Designing a nanobody against a DUF6514 family protein from Gemmiger

A tryptophan on one of the target's strands is the landmark of this site. Two arginines and several aliphatic side chains share the strands with it, while a helix and the N-terminal loop complete the surface. The target is a DUF6514 family protein from Gemmiger, and the binder is a 122-residue nanobody. Every structure and outcome here is a computational prediction judged at the interface, not a measurement.

Target sequence: MKIVFLYRCIPYRISLPDAGVCLTYGLAALQRTDAGWQTLQLVPDVSVNRALVEELAIRCTVNQLEPCHMEDVIEDALAF

Starting nanobody: QVQLVESGGGLVQAGGSLRLSCAASGSTSGIYLMGWYRQAPGKQRELVAVIIGRTRTSYADSVEGRSTISSDNAKNTVYLQLSSLKPEDTAVYYCNAIIEDPDDPLVLDDYWGQGTQVTVSS

Backbone model:
């Protein structure tokens, strides 16, 4: 087991037509490099549910999810 | 700036136990992940255990069932309890912390301790 990817819950502000400015949460994938941690992929506006995105980030980090599977994992987390 | 200081290493008989400690000092509020690594002579450094968000843990197969990583958040200290020790557990054990920048959650840094020697005799 090696830790080469980190997944992070990132807050975003979005404007909705009937709700105004709302806080939502995206998911970022970072890769360990010789220069430090670099952002590899960012999916904004995953969910307004902070706890869901935070748990998803931790689960992806623990499992060392390959970033190419990131959108599939997000879809699965939201499908229920 | 964060400093990590390991302690608790030493010489122990096979079948014995040790508790390693990693005390973090300095700007510790941004700690996202802490982990224990080990490096035996002539081998690459390998992950032993990790704690993420101070609650979620994961273990290397070689120590699963024989180790527990835990944290004392009030002391900014992470522990690795090793039991049923084997001679192949002989290594220098290193603490690692991954810390987020307070102003940018996409900026993260690694910090490493100096290591503590664990020697398991037959």
């Amino acid at each position: 087991m090696k830790i080469v990817f980190l997944y992070r819950c990132i807050p975003y502000r979005i404007s909705l037509p009937d709700a105004g400015v709302c806080l939502t949460y995206g998911l970022a994938a970072l890769q360990r490099t010789d220069a430090g941690w670099q952002t590899l992929q960012l999916v904004p506006d995953v969910s307004v549910n902070r706890a869901l995105v935070e748990e998803l980030a931790i689960r992806c980090t623990v499992n060392q999810l390959e970033p190419c599977h990131m959108e599939d994992v997000i879809e699965d987390a939201l499908a229920f | 700036q964060v400093q990590l200081v390991e302690s608790g290493g030493g010489l122990v008989q096979a079948g014995g136990s040790l508790r390693l400690s990693c005390a973090a000092s300095g700007s510790t509020s941004g700690i996202y992940l802490m982990g224990w690594y080990r490096q035996a002579p002539g081998k690459q450094r390998e992950l032993v255990a990790v704690i993420i968000g101070r609650t979620r843990t994961s273990y290397a197969d070689s120590v699963e069932g024989r180790s527990t990583i835990s944290s004392d958040n009030a002391k900014n200290t992470v522990y690795l309890q090793l039991s049923s020790l084997k001679p192949e557990d002989t290594a220098v054990y290193y603490c690692n912390a991954i810390i987020e920048d307070p102003d940018d959650p996409l900026v993260l840094d690694d910090y490493w301790g100096q290591g503590t020697q664990v020697t398991v005799s037959s």

Numbering runs sequentially along each chain and follows no antibody scheme. Substitutions are always in the binder, and each mutant is built from and compared with the incumbent, the best design so far.

At the outset, the binder's CDR3 lies over the target's strands, around Leu6, Arg8, Ile10, Arg32 and Trp37. CDR2 meets the helix at Glu55, Ile58, Thr61 and Val62, and the binder's framework Leu47 rests on the target's Met1 and Ile3.

When Tyr32→Gly and Leu106→Ile are introduced together, predicted binding declines sharply. Binder Tyr32, in CDR1, lies against the target's Leu6 and Arg8 and hydrogen bonds to the backbone of Tyr7, while Leu106 in CDR3 touches the target's Ile10. The mutant has no reliable bound structure. Removing a whole aromatic side chain looks more drastic than rebranching a leucine, but the two effects cannot be separated.

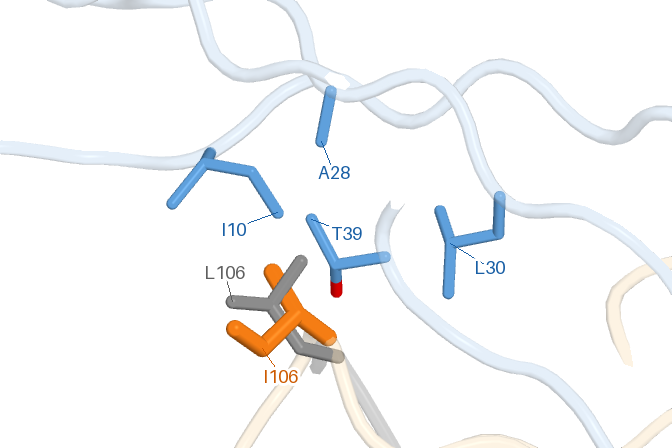
Leu106→Ile near the target's Ile10, Ala28, Leu30 and Thr39, with the old side chain in gray, the new one in orange and target residues in blue. The close-ups each come from a single predicted structure, whose polar contacts are dashed; the text goes by what most predictions agree on, which may be fewer bonds.

With Asp110→Leu, the binder's modelled hold on the target loosens greatly. This CDR3 aspartate forms a salt bridge with the target's Arg32 and a hydrogen bond with Trp37. Leucine is similar in shape but can make neither interaction, which probably explains why the mutant cannot be placed on the target with confidence.

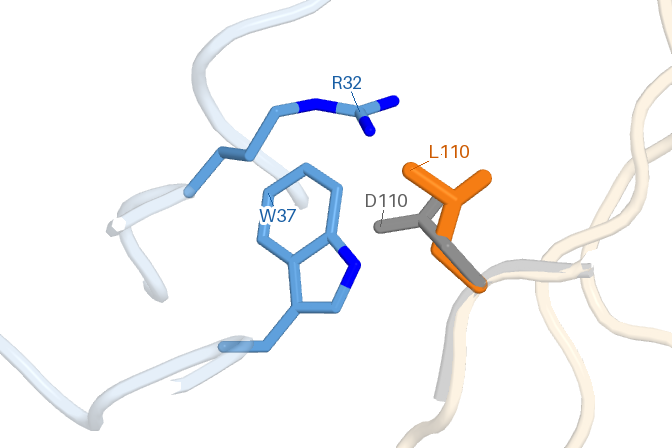
Asp110→Leu beside the target's Arg32 and Trp37, with the mutant laid onto the earlier design's pose.

For the Leu108→Trp mutant, the predicted strength of binding shrinks a great deal. Leu108 in CDR3 nestles against the target's Leu6 and Trp37, and no dependable complex emerges once it is replaced. Tryptophan is also hydrophobic, so the likely trouble is fitting a broad, rigid ring system into the space of a leucine.

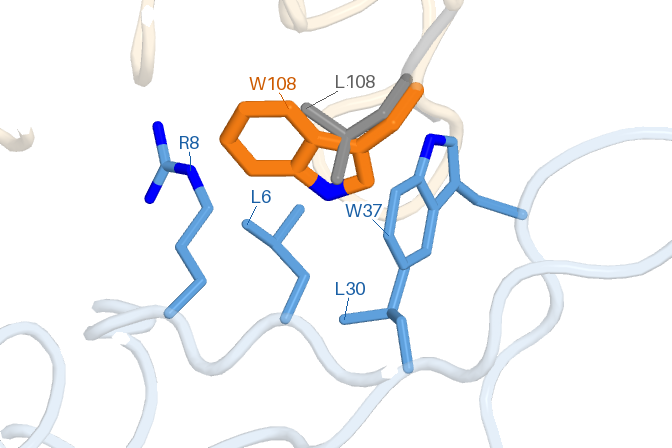
Leu108→Trp among the target's Leu6, Arg8, Leu30 and Trp37.

Given Tyr32→Gln and Glu100→Trp, the model expects diminished binding. Gln32 still touches the target's Leu6 but lacks the tyrosine's contact with Arg8 and its bond to the Tyr7 backbone. In CDR3, Trp100 leans on that same arginine where the glutamate formed a salt bridge. Binder Ile52 also loses the target's Ile58. New hydrogen bonds from binder Tyr37 and Asn96 to target Arg32, and a contact from binder Leu108 to target Leu30, apparently do not compensate. Either substitution could be responsible.

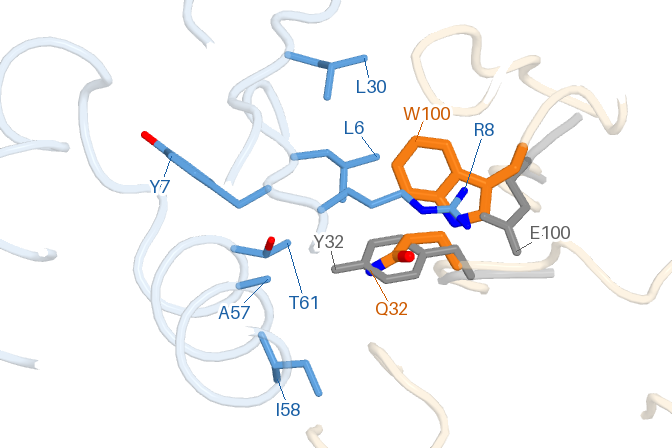
Tyr32→Gln and Glu100→Trp with the target's Leu6, Tyr7, Arg8, Leu30, Ala57, Ile58 and Thr61.

All told, the Ile98→Arg mutant is predicted to bind far more weakly. Ile98 in CDR3 shares the target's Leu6 and Trp37 with binder Leu108. An arginine would bring a long, positive side chain into that oily patch, near the target's own Arg32. Burial of charge, repulsion or crowding could each explain why no convincing binding mode remains.

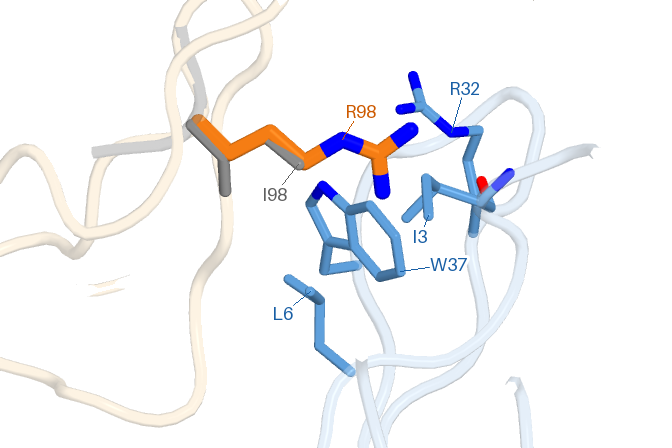
Ile98→Arg near the target's Ile3, Leu6, Arg32 and Trp37, with the mutant laid onto the earlier design's pose.

As far as predicted binding goes, Ile52→Gln is detrimental. Ile52 in CDR2 covers Ile58, Thr61 and Val62 on the target's helix, whereas glutamine keeps only Ile58. Binder Ser58 picks up a contact with Val62, but a flexible polar amide seems a poor replacement for a branched hydrocarbon on this largely nonpolar face.

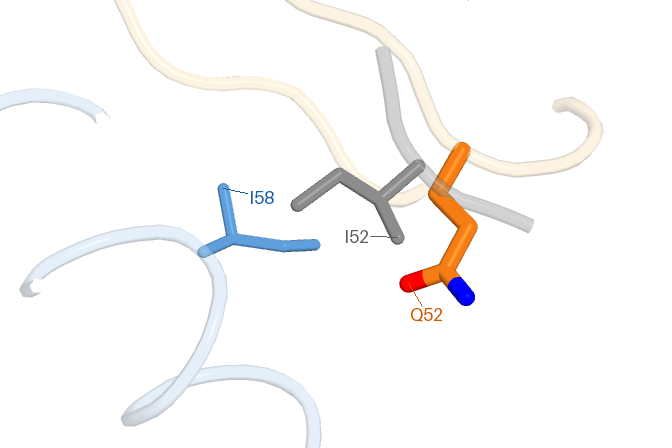
Ile52→Gln beside the target's Ile58, with the old binder laid onto the new pose.

When Ser58→Asn is introduced into the incumbent, predicted binding improves. The serine, in CDR2, touches only the target's Met1. Asparagine keeps that contact, reaches the target's Val62 and hydrogen bonds to its backbone. Nearby, binder Val50 gains the target's Ile3, while binder Arg56 lets go of Val62. The gain plausibly comes from an amide just long enough to find a backbone partner on the helix. This mutant becomes the incumbent.

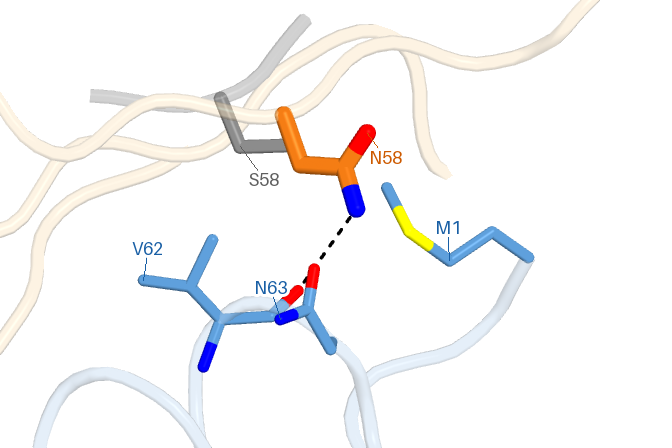
Ser58→Asn with the target's Met1, Val62 and Asn63.

With Leu33→Ile, the modelled hold on the target is essentially unchanged. Leu33 in CDR1 only grazes the target's Ile3, Leu6 and Thr61, and isoleucine settles more firmly on Leu6. Binder Arg56 regains Val62, but the target's Lys2 and Ile3 lose their contacts with binder Leu47 and Val50 respectively, and the backbone of binder Pro105 loses a hydrogen bond to Arg8. The changes seem to cancel, and Leu33 stays.

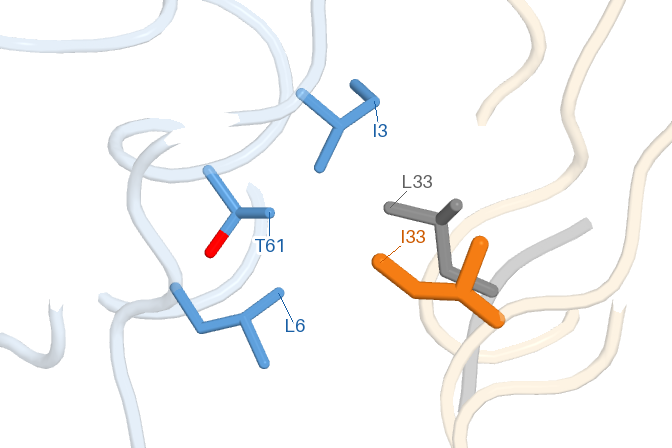
Leu33→Ile near the target's Ile3, Leu6 and Thr61.

For the mutant with Tyr32→Leu and Asn58→Trp, the predicted strength of binding persists at about the same level. Leu32 preserves the packing on the target's Leu6 and Arg8 but gives up the hydrogen bonds to Tyr7 and Thr61 that the incumbent's tyrosine makes. Trp58 keeps the target's Met1 and loses Val62. Elsewhere, gains such as a bond from binder Asn96 to target Arg32 accompany losses at binder Leu47, Val50 and Ile52. The contacts do not explain why shedding those hydrogen bonds costs so little. Neither substitution is kept.

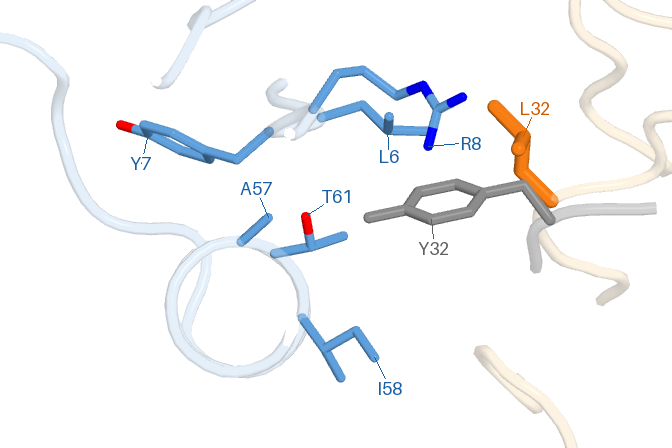
Tyr32→Leu with the target's Leu6, Tyr7, Arg8, Ala57, Ile58 and Thr61.

Given Asn58→Tyr, the model expects weaker binding. The ring touches the target's Val62 but loses both the backbone hydrogen bond and Met1, and binder Tyr32 no longer bonds to the target's Thr61. Bulk alone is an unconvincing explanation, since tryptophan was tolerated here alongside Leu32. Serine, asparagine and tryptophan all reach Met1, so losing it together with the hydrogen bond may be what hurts.

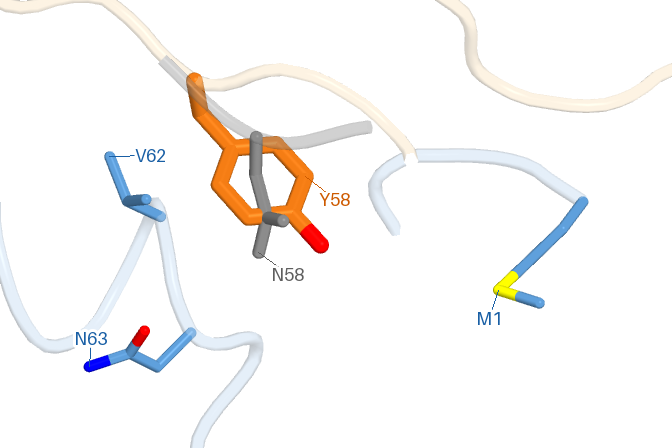
Asn58→Tyr near the target's Met1, Val62 and Asn63.

All told, the Asp110→Phe mutant is expected to bind much more weakly. A phenyl ring could in principle stack on the target's Arg32 or Trp37, but no trustworthy complex appears. Two differently shaped hydrophobes now give the same result here, which suggests that the aspartate's salt bridge and hydrogen bond anchor the loop.

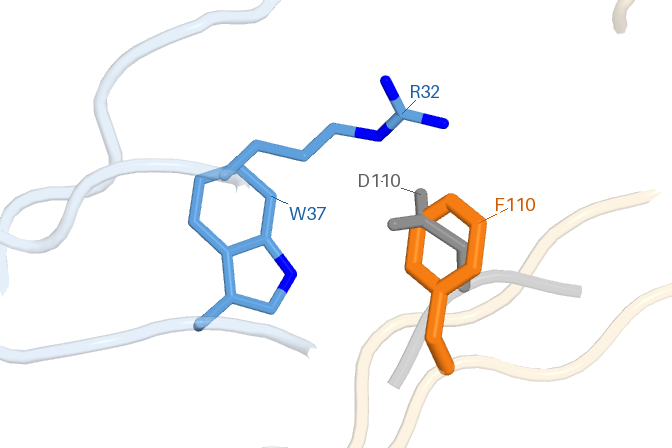
Asp110→Phe beside the target's Arg32 and Trp37.

As far as modelled binding goes, Ile98→Pro is neutral. Proline retains the target's Trp37 and loses Leu6. The loop appears to adjust, with the backbone of binder Leu106 gaining hydrogen bonds to the target's Thr39 as binder Pro105 leaves Ile10. Binder Asn58 also loses its bond to Val62. Set beside the arginine result, this suggests that position 98 has some freedom so long as its side chain is compact and nonpolar. The incumbent keeps Ile98.

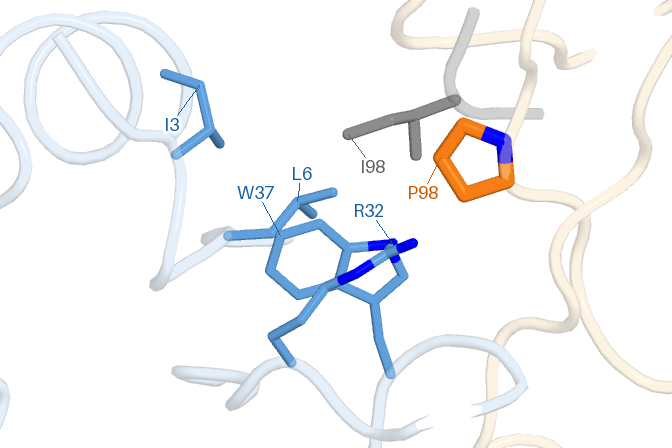
Ile98→Pro near the target's Ile3, Leu6, Arg32 and Trp37.

When Arg56→Glu and Asp104→Asn are introduced together, predicted binding improves. Arg56 in CDR2 forms a salt bridge with the target's Glu55 but also sits close to the target's positive Arg59. Glutamate gives up the bridge, removes that like-charge pairing and still rests on the target's Ile58. Position 104 in CDR3 has no consistent target contact before or after, and binder Leu47 loses the target's Lys2. Relief of repulsion is a reasonable guess, although neither substitution is tested alone. Both pass into the new incumbent.

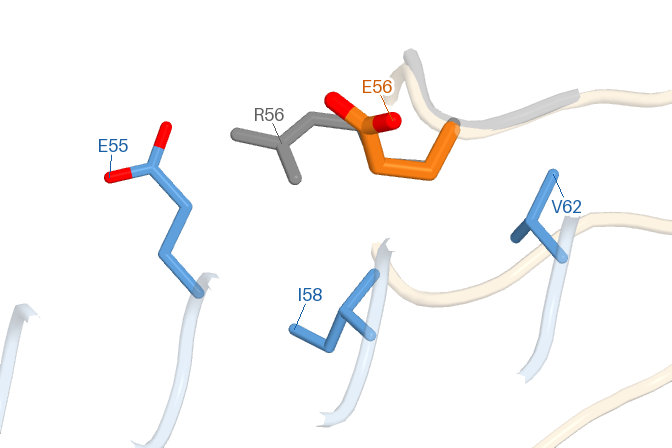
Arg56→Glu with the target's Glu55, Ile58 and Val62.

With Tyr32→Phe and Leu106→Phe, the predicted hold on the target loosens greatly. Phe32 still lies on the target's Leu6 and Arg8, but without a hydroxyl it bonds to neither Tyr7 nor Thr61. Phe106 spreads from the target's Ile10 onto Ala28 and Thr39, and binder Leu47 regains Lys2, so extra contact is no guarantee of a better design. The Leu32 mutant lacked the same hydrogen bonds at little cost, which casts some suspicion on Phe106, but the blame remains unassigned.

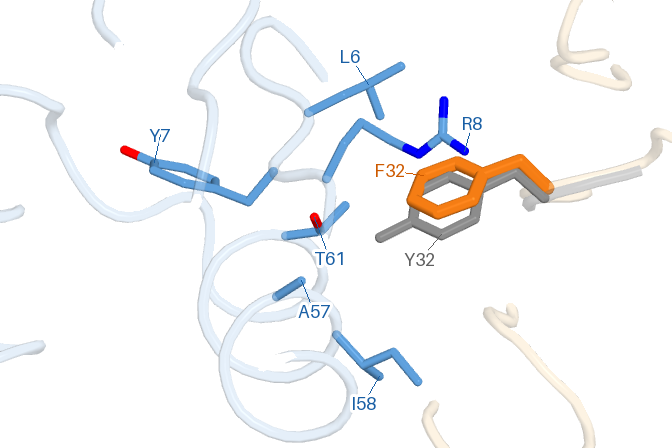
Tyr32→Phe with the target's Leu6, Tyr7, Arg8, Ala57, Ile58 and Thr61.

For the Ile52→Val mutant, the predicted strength of binding grows. Valine is one carbon smaller yet still covers the target's Ile58, Thr61 and Val62. Binder Tyr32 now packs against Ile58 and Thr61 in place of Leu6, and binder Glu56 reaches Val62, while binder Leu108 slips off the target's Trp37. The shorter side chain may let its neighbors close in on the helix while preserving the nonpolar coverage that glutamine lost. Val52 joins the incumbent.

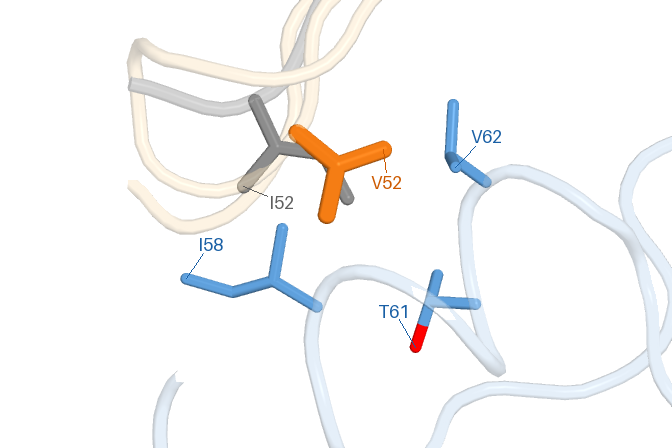
Ile52→Val against the target's Ile58, Thr61 and Val62.

Given Leu108→Lys, the model expects reduced binding. The incumbent's leucine lies on the target's Leu6 and Arg8. Lysine keeps both and adds Trp37, but it places a positive charge close to Arg8, and that repulsion probably outweighs the added packing. Binder Pro105 also loses its backbone hydrogen bond to Arg8, and binder Tyr32 loses the target's Ile58. Leu108 stays.

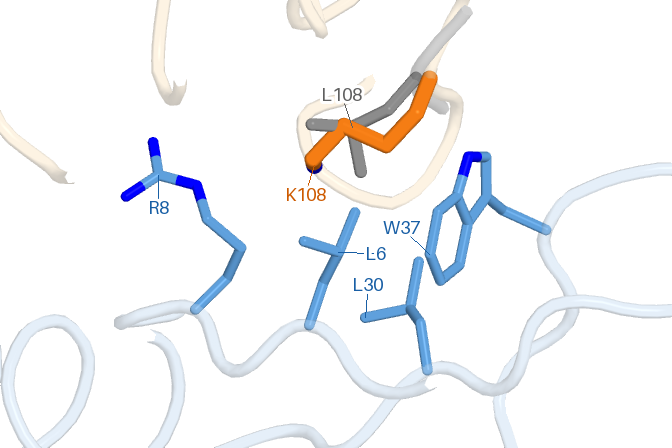
Leu108→Lys among the target's Leu6, Arg8, Leu30 and Trp37.

The best design overall carries Ile52→Val, Arg56→Glu, Ser58→Asn and Asp104→Asn. It is predicted to bind far better than the starting nanobody, with a confidently modelled interface.

Final nanobody: QVQLVESGGGLVQAGGSLRLSCAASGSTSGIYLMGWYRQAPGKQRELVAVIVGRTETNYADSVEGRSTISSDNAKNTVYLQLSSLKPEDTAVYYCNAIIEDPDNPLVLDDYWGQGTQVTVSS

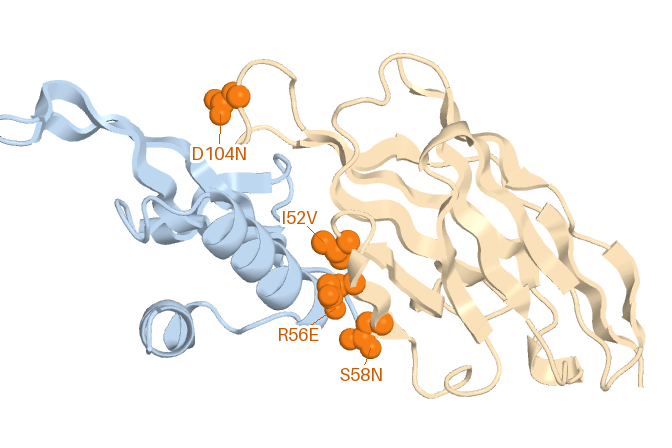
The whole final complex, with the target in pale blue, the binder in pale orange and the side chains that differ from the start as orange spheres.

On the target's strands, the predictions favor keeping what CDR3 starts with. Binder Asp110 pairs with the target's Arg32 and Trp37, and hydrophobic replacements there are very costly. Binder positions 98 and 108 suit modest nonpolar side chains over the target's Leu6 and its neighbors, so avoid positive charge at either and tryptophan at 108. Binder Glu100 pairs with the target's Arg8, and Pro105 and Leu106 cover Ile10, though none of the three is tested alone.

Between strand and helix, binder Tyr32 bonds to the target's Tyr7, Ala57 and Thr61 and is the safest choice, although leucine is tolerated in one combination. On the helix, the predictions favor a small branched hydrophobe at binder position 52 over glutamine, and asparagine over serine or tyrosine at 58, where it touches the target's Met1 and bonds to the Val62 backbone. Binder Leu47 and Val50 supply nonpolar cover for the target's N-terminal loop. More tentatively, the predictions favor glutamate over arginine at binder position 56, near the target's Arg59, a preference seen only together with Asn104.